Biochemist: The target is the pentacotripeptide-repeat region of a PRORP domain-containing protein from the plant group Pentapetalae, and the binder is a 112-residue nanobody.

Target sequence: MLSYDAITAINNYTLTEMMKEVGVRPNELTFTGVLSACAQAGLVEEGRRYFRTIEECRLESTTQHYVCVVDMFGKAGLLGEVYGVIKTMRLEPNVFVWCSFLSVCKVHKKFEMFERVVDRVMEMVKPKNDGGVYTLVSDLYVLGEKWDDAERVRKLMVNQNVRKARGSSFIRSGVG

Starting nanobody: EVQLVESGGGLVQAGGSLRLSCVASGITVSTEDMAWYRQPPGNERDWVATIEGDWTLYADSVKGRFTVSRDNAKNTLYLQMNSLEPEDTATYYCWDTNNKIWGQGTLVTVSS

Where does the nanobody sit?

Structural biologist: On a mostly helical face of the target. At its middle are G80, E81, Y83, G84, K87 and T88, with R48 and R52 to one side and K110, E112, M113 and R116 to the other. Numbering runs sequentially along each chain, without an antibody scheme. All the structures and binding effects here are computed, not measured. Each step is compared with the working design, the best so far, and its swaps are kept only if they improve on it.

Biochemist: The first swap is E52L in the nanobody's CDR2. What does the glutamate touch?

Structural biologist: It forms salt bridges with the target's K87 and R116, hydrogen-bonds to Y83 and R116, and rests against both. With leucine, predicted affinity decreases and the binding geometry becomes uncertain. Losing the carboxylate's polar contacts is a plausible cost in this setting. The starting sequence remains the working design.

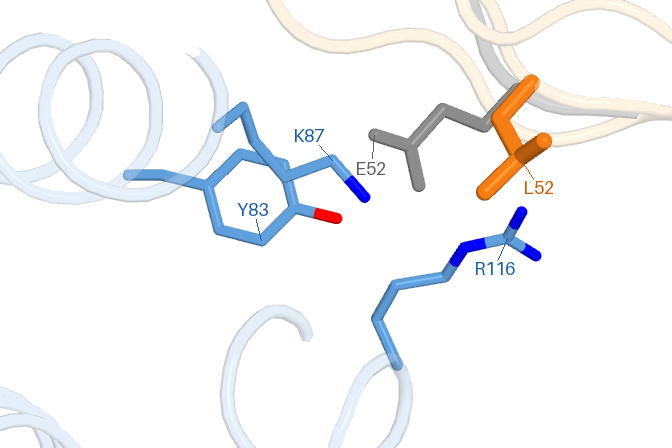
E52L overlaid on the earlier pose near Y83, K87 and R116, with the old side chain gray, the new one orange and target residues blue. The close-ups each come from a single predicted structure, whose polar contacts are dashed; some don't hold up in repeat predictions, and the text doesn't count them.

Biochemist: What about E52L+K100N?

Structural biologist: The added swap removes a CDR3 lysine that lies against the target's M89 and R90 and hydrogen-bonds to the M89 backbone. The pair is predicted to bind more tightly and becomes the working design.

The nanobody shifts, with L52 against Y83 and R116, and N100 just grazing T88. Its D33 gains a hydrogen bond to Y83 and a salt bridge with R116, and its Y37 a hydrogen bond to E81. Its W55 gives up contacts with Y83 and R116 and a hydrogen bond to E112. Since E52L alone is unfavorable, K100N makes the difference alongside leucine, perhaps by allowing D33 to take over the glutamate's partners.

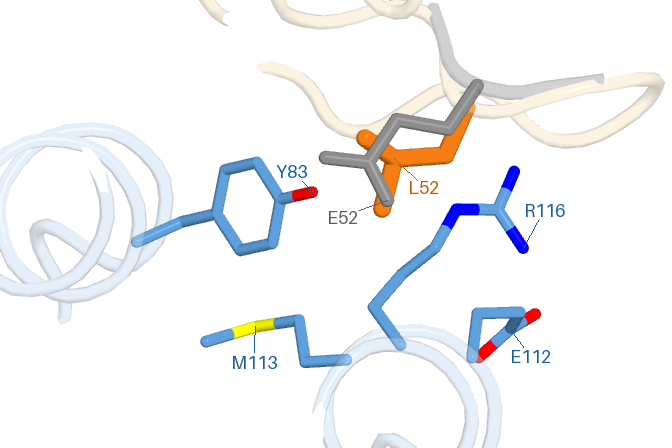
E52L near Y83, E112, M113 and R116, with the old binder overlaid on the new pose.

Biochemist: And L52D+L57N, both in CDR2?

Structural biologist: L52 leans on the target's Y83 and R116, and L57 on K110 and M113. The modelled interaction gets much weaker, with no reliable placement, so both leucines stay. Short polar side chains may cover that ring and those long carbon chains poorly, though the two swaps can't be separated.

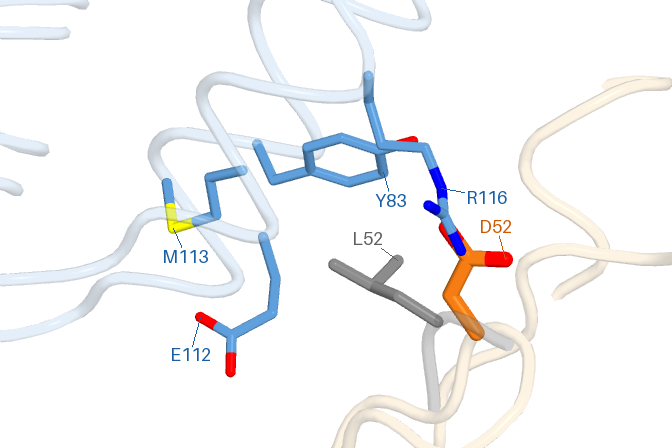
L52D overlaid on the earlier pose near Y83, E112, M113 and R116.

Biochemist: How does L52E+N100T do?

Structural biologist: It replaces the leucine against Y83 and R116 and the asparagine at the edge of T88. Predicted affinity decreases sharply, and the pose is unclear. The restored glutamate might compete with the nanobody's D33 for R116, but the threonine could equally be responsible.

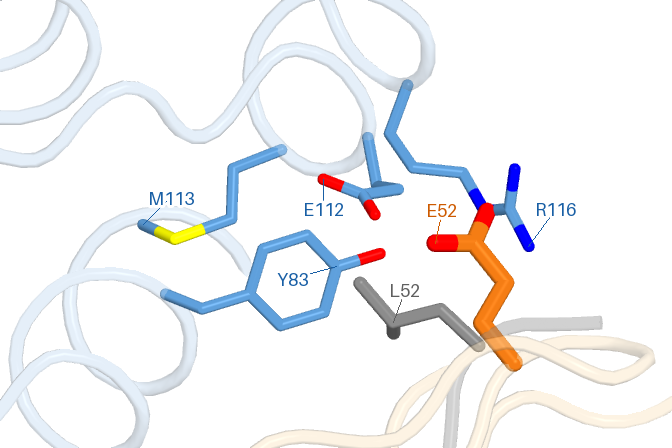
L52E overlaid on the earlier pose near Y83, E112, M113 and R116.

Biochemist: Next is D33Y+N98D.

Structural biologist: D33 in CDR1 hydrogen-bonds to the target's Y83 and pairs with R116, while N98 in CDR3 hydrogen-bonds to K87. Together the swaps are expected to reduce affinity greatly, and no dependable complex emerges. Tyrosine removes the charge facing R116 and adds bulk, a possible cause, although this step isolates neither swap.

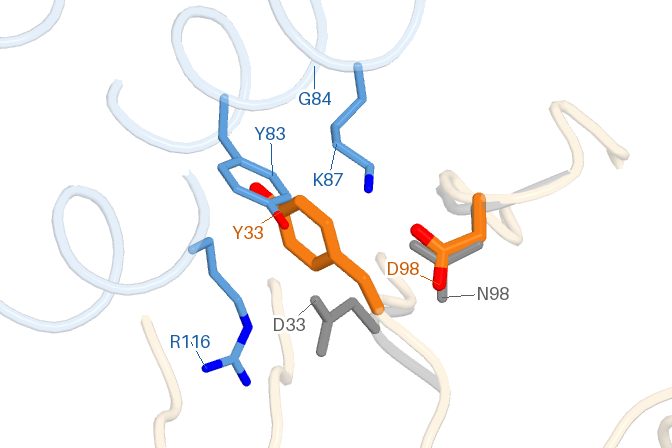
D33Y and N98D overlaid on the earlier pose near Y83, G84, K87 and R116.

Biochemist: What happens with N100V?

Structural biologist: The asparagine only brushes the target's T88. Valine is predicted to weaken binding severely, leaving the nanobody's position unresolved. So light a contact doesn't explain that. A branched hydrophobic residue may change the shape CDR3 prefers.

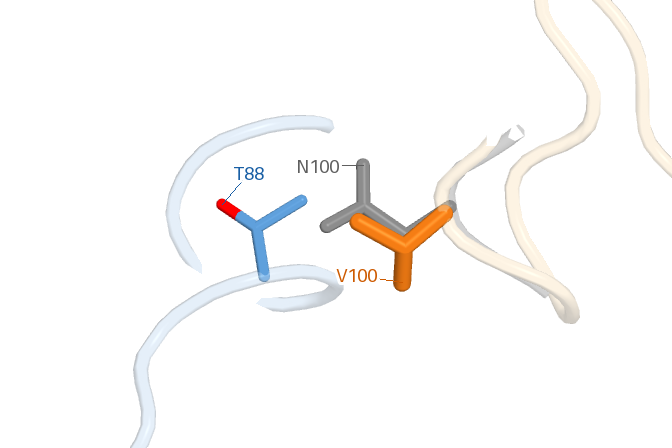
N100V overlaid on the earlier pose beside T88.

Biochemist: And T97S, in the same loop?

Structural biologist: T97 rests against the target's K87. The serine variant is predicted to bind far more weakly and has no trustworthy pose. Serine keeps the hydroxyl but lacks the methyl group, which suggests that nonpolar bulk next to the lysine's carbon chain is useful.

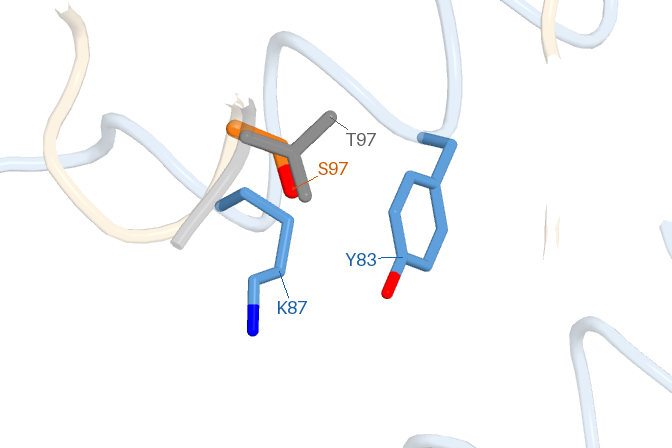
T97S near Y83 and K87.

Biochemist: What does L52V+L57F do?

Structural biologist: It changes the leucines covering Y83 and R116, and K110 and M113, respectively. Predicted affinity decreases steeply, and the arrangement is uncertain. Both replacements are hydrophobic, so shape probably matters: valine may fall short, phenylalanine may crowd its neighbors, or both.

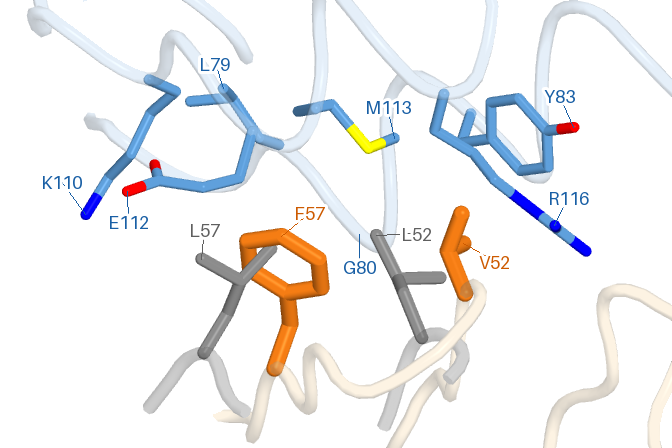
L52V and L57F near L79, G80, Y83, K110, E112, M113 and R116.

Biochemist: Then comes G53Y+W95S.

Structural biologist: G53 in CDR2 makes only glancing contact with the target's R116, and W95 in CDR3 lies over G84 and T88. The modelled interaction gets far weaker, without a clear docking position. A glycine on a helix leaves room for a broad ring, which serine cannot supply. Tyrosine might also strain CDR2, so either swap could account for the loss.

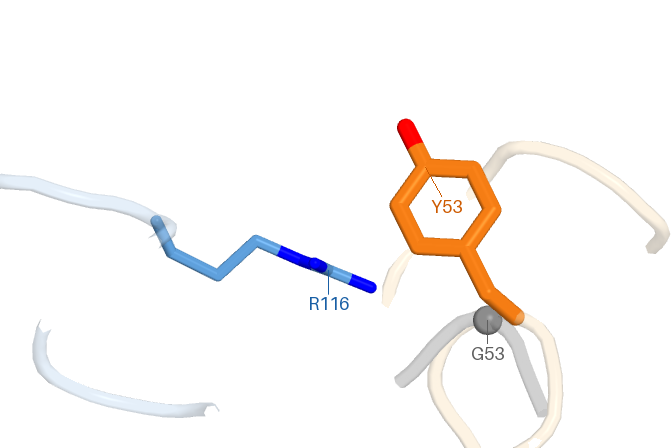
G53Y overlaid on the earlier pose beside R116.

Biochemist: How about N98Q?

Structural biologist: N98 has its hydrogen bond to the target's K87. Glutamine is expected to reduce affinity, and the pose is in doubt. It carries the same amide one carbon farther out, so the shorter reach may suit this lysine better.

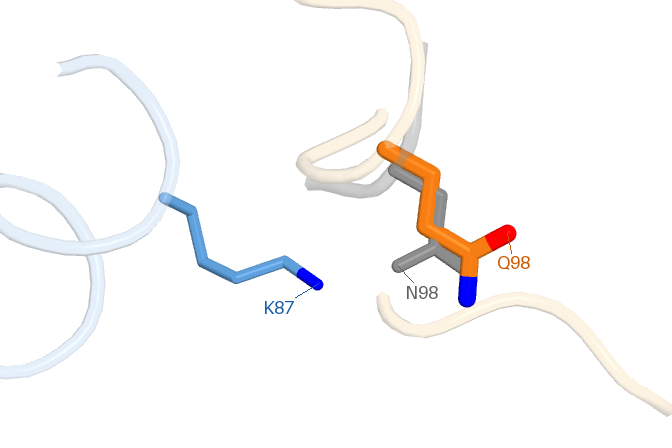
N98Q beside K87.

Biochemist: And N100H?

Structural biologist: This again replaces the asparagine skimming T88. With histidine, predicted affinity decreases substantially and the model can't place the nanobody reliably. The ring is polar, so polarity alone seems insufficient, but the contacts offer no firm explanation.

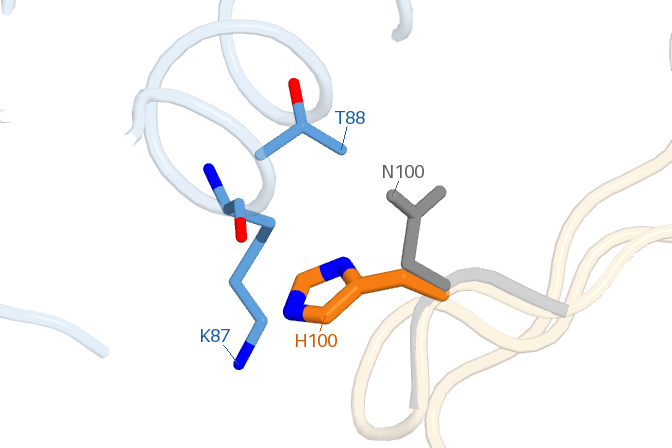
N100H overlaid on the earlier pose near K87 and T88.

Biochemist: What comes of D33S?

Structural biologist: D33 supplies the hydrogen bond to Y83 and the salt bridge with R116. Serine is predicted to weaken binding greatly, and no convincing pose results. A hydroxyl can hydrogen-bond, but it is shorter and uncharged, so it probably can't serve both target residues as the carboxylate does.

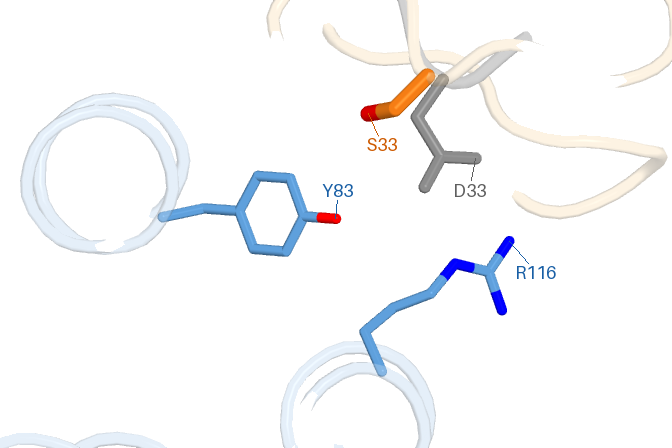
D33S overlaid on the earlier pose near Y83 and R116.

Biochemist: Now L52E+T97V.

Structural biologist: L52 contacts the target's Y83 and R116, and T97 contacts K87. The variant is predicted to bind much more weakly, with its orientation unsettled. Valine nearly matches threonine's shape but lacks the hydroxyl, while glutamate brings a second acid toward R116. Either could matter.

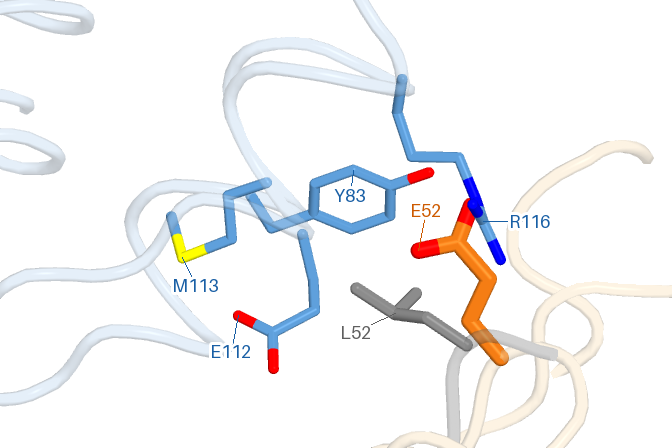
L52E overlaid on the earlier pose near Y83, E112, M113 and R116.

Biochemist: What about T56I+N100R?

Structural biologist: T56 in CDR2 has no consistent contact with the target, and N100 has only its light touch on T88. The modelled interaction gets much weaker, and the geometry is unreliable. Arginine restores a long positive side chain near the target's K87, which may be unfavorable, though an indirect effect of isoleucine is possible. The working design still carries only E52L+K100N.

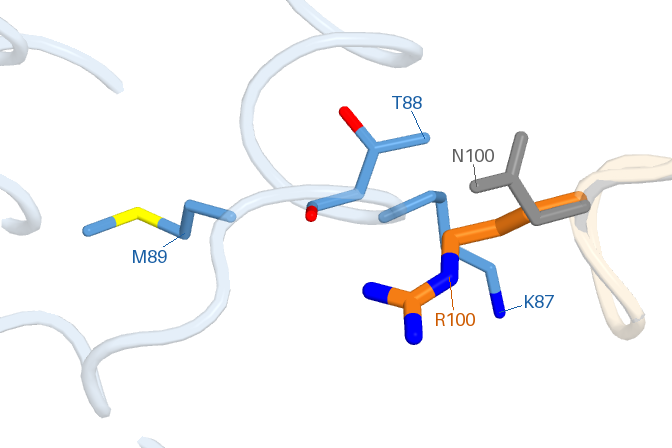
N100R overlaid on the earlier pose near K87, T88 and M89.

Biochemist: And N98D by itself?

Structural biologist: It replaces the amide that hydrogen-bonds to the target's K87. Predicted affinity increases, and the swap joins the working design. D98 forms a salt bridge with K87, probably because it keeps asparagine's reach while adding the complementary charge. That also points to D33Y as the likely liability in the earlier pair.

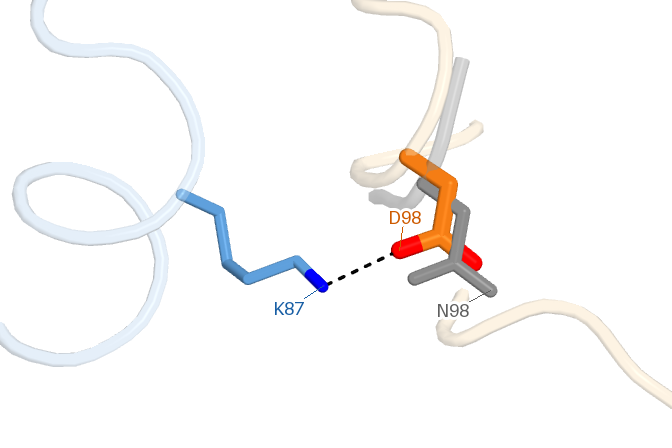
N98D beside K87.

Biochemist: What does T97Y do?

Structural biologist: The threonine sits against the target's K87. Tyrosine is expected to enhance affinity greatly and is carried forward. Its ring lies against Y83, G84 and K87, and it hydrogen-bonds to the backbone of G80. It seems to fill the space over the glycine while anchoring its hydroxyl, outweighing a salt bridge lost between the nanobody's D33 and K87. That fits the predicted loss with the smaller serine.

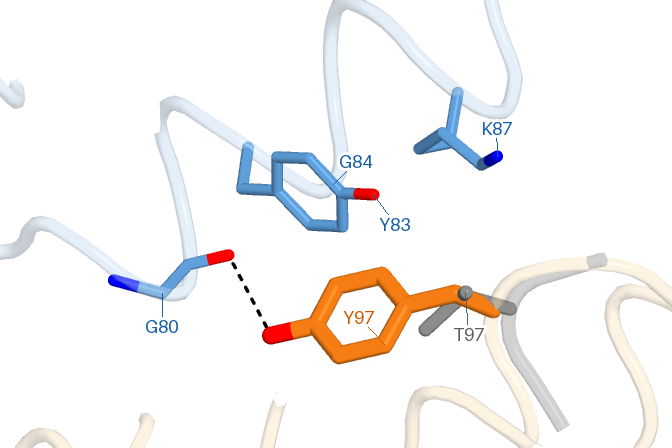
T97Y near G80, Y83, G84 and K87.

Biochemist: How does L52R fare?

Structural biologist: The leucine still rests on the target's Y83 and R116. Arginine is predicted to weaken binding sharply, with no dependable pose, so leucine stays. A positive side chain would probably be repelled by R116 and nearby K87.

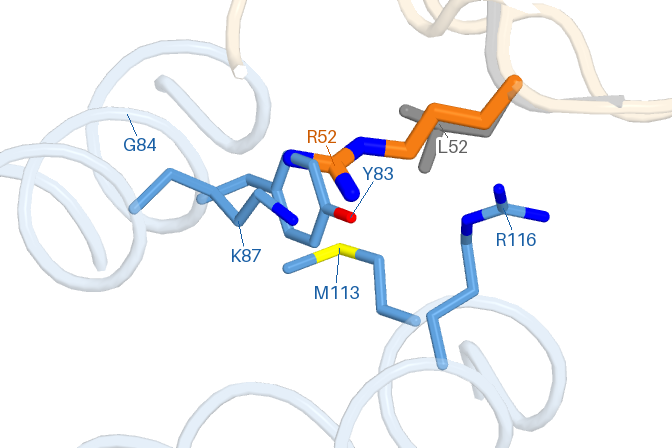
L52R overlaid on the earlier pose near Y83, G84, K87, M113 and R116.

Biochemist: And D33G?

Structural biologist: D33 now lies against Y83 as well as hydrogen-bonding to it, and it still pairs with R116. With glycine, predicted affinity decreases markedly and the placement is uncertain. Removing the side chain forfeits those contacts and may loosen CDR1. As with serine and tyrosine, the missing carboxylate is the likely problem.

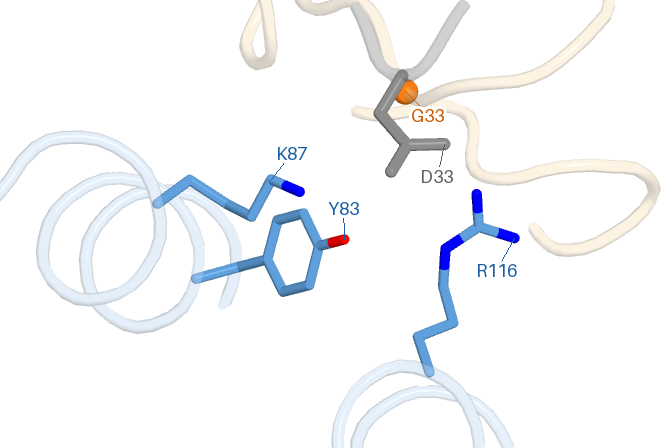
D33G near Y83, K87 and R116.

Biochemist: Which design is best overall?

Structural biologist: The one with E52L+T97Y+N98D+K100N. It is predicted to bind far more tightly than the starting nanobody, and its interface is modelled with confidence.

Final nanobody: EVQLVESGGGLVQAGGSLRLSCVASGITVSTEDMAWYRQPPGNERDWVATILGDWTLYADSVKGRFTVSRDNAKNTLYLQMNSLEPEDTATYYCWDYDNNIWGQGTLVTVSS

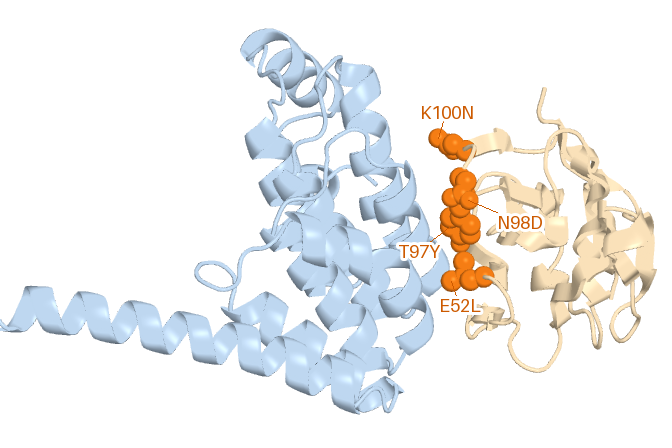
The final complex, with the target pale blue, the binder pale orange and side chains that differ from the start as orange spheres.

Biochemist: So what does this target want from a binder?

Structural biologist: The predictions favor short acids facing its positive residues: the nanobody's D33 at R116 and Y83, and D98 at K87. They favor aromatic cover over the target's G84, with Y97 reaching the G80 backbone and W95 extending to T88. Leucine suits position 52, against Y83 and R116, when paired with asparagine at 100, whose advantage the contacts don't explain.

Around that center, the nanobody's L57 covers K110 and M113, and W55 meets E112. In the framework, Y37 hydrogen-bonds to E81, W47 lies on L78, G80 and E81, and E44 pairs with R52. None of these is changed alone, so their individual importance is less certain.

The predictions argue against removing the acid at 33, putting a positive charge at 52, shrinking 97, lengthening the amide at 98, or placing valine or histidine at 100. What they favor most is an aromatic ring fitted against the target's central helix, flanked by acids of the right reach for K87 and R116.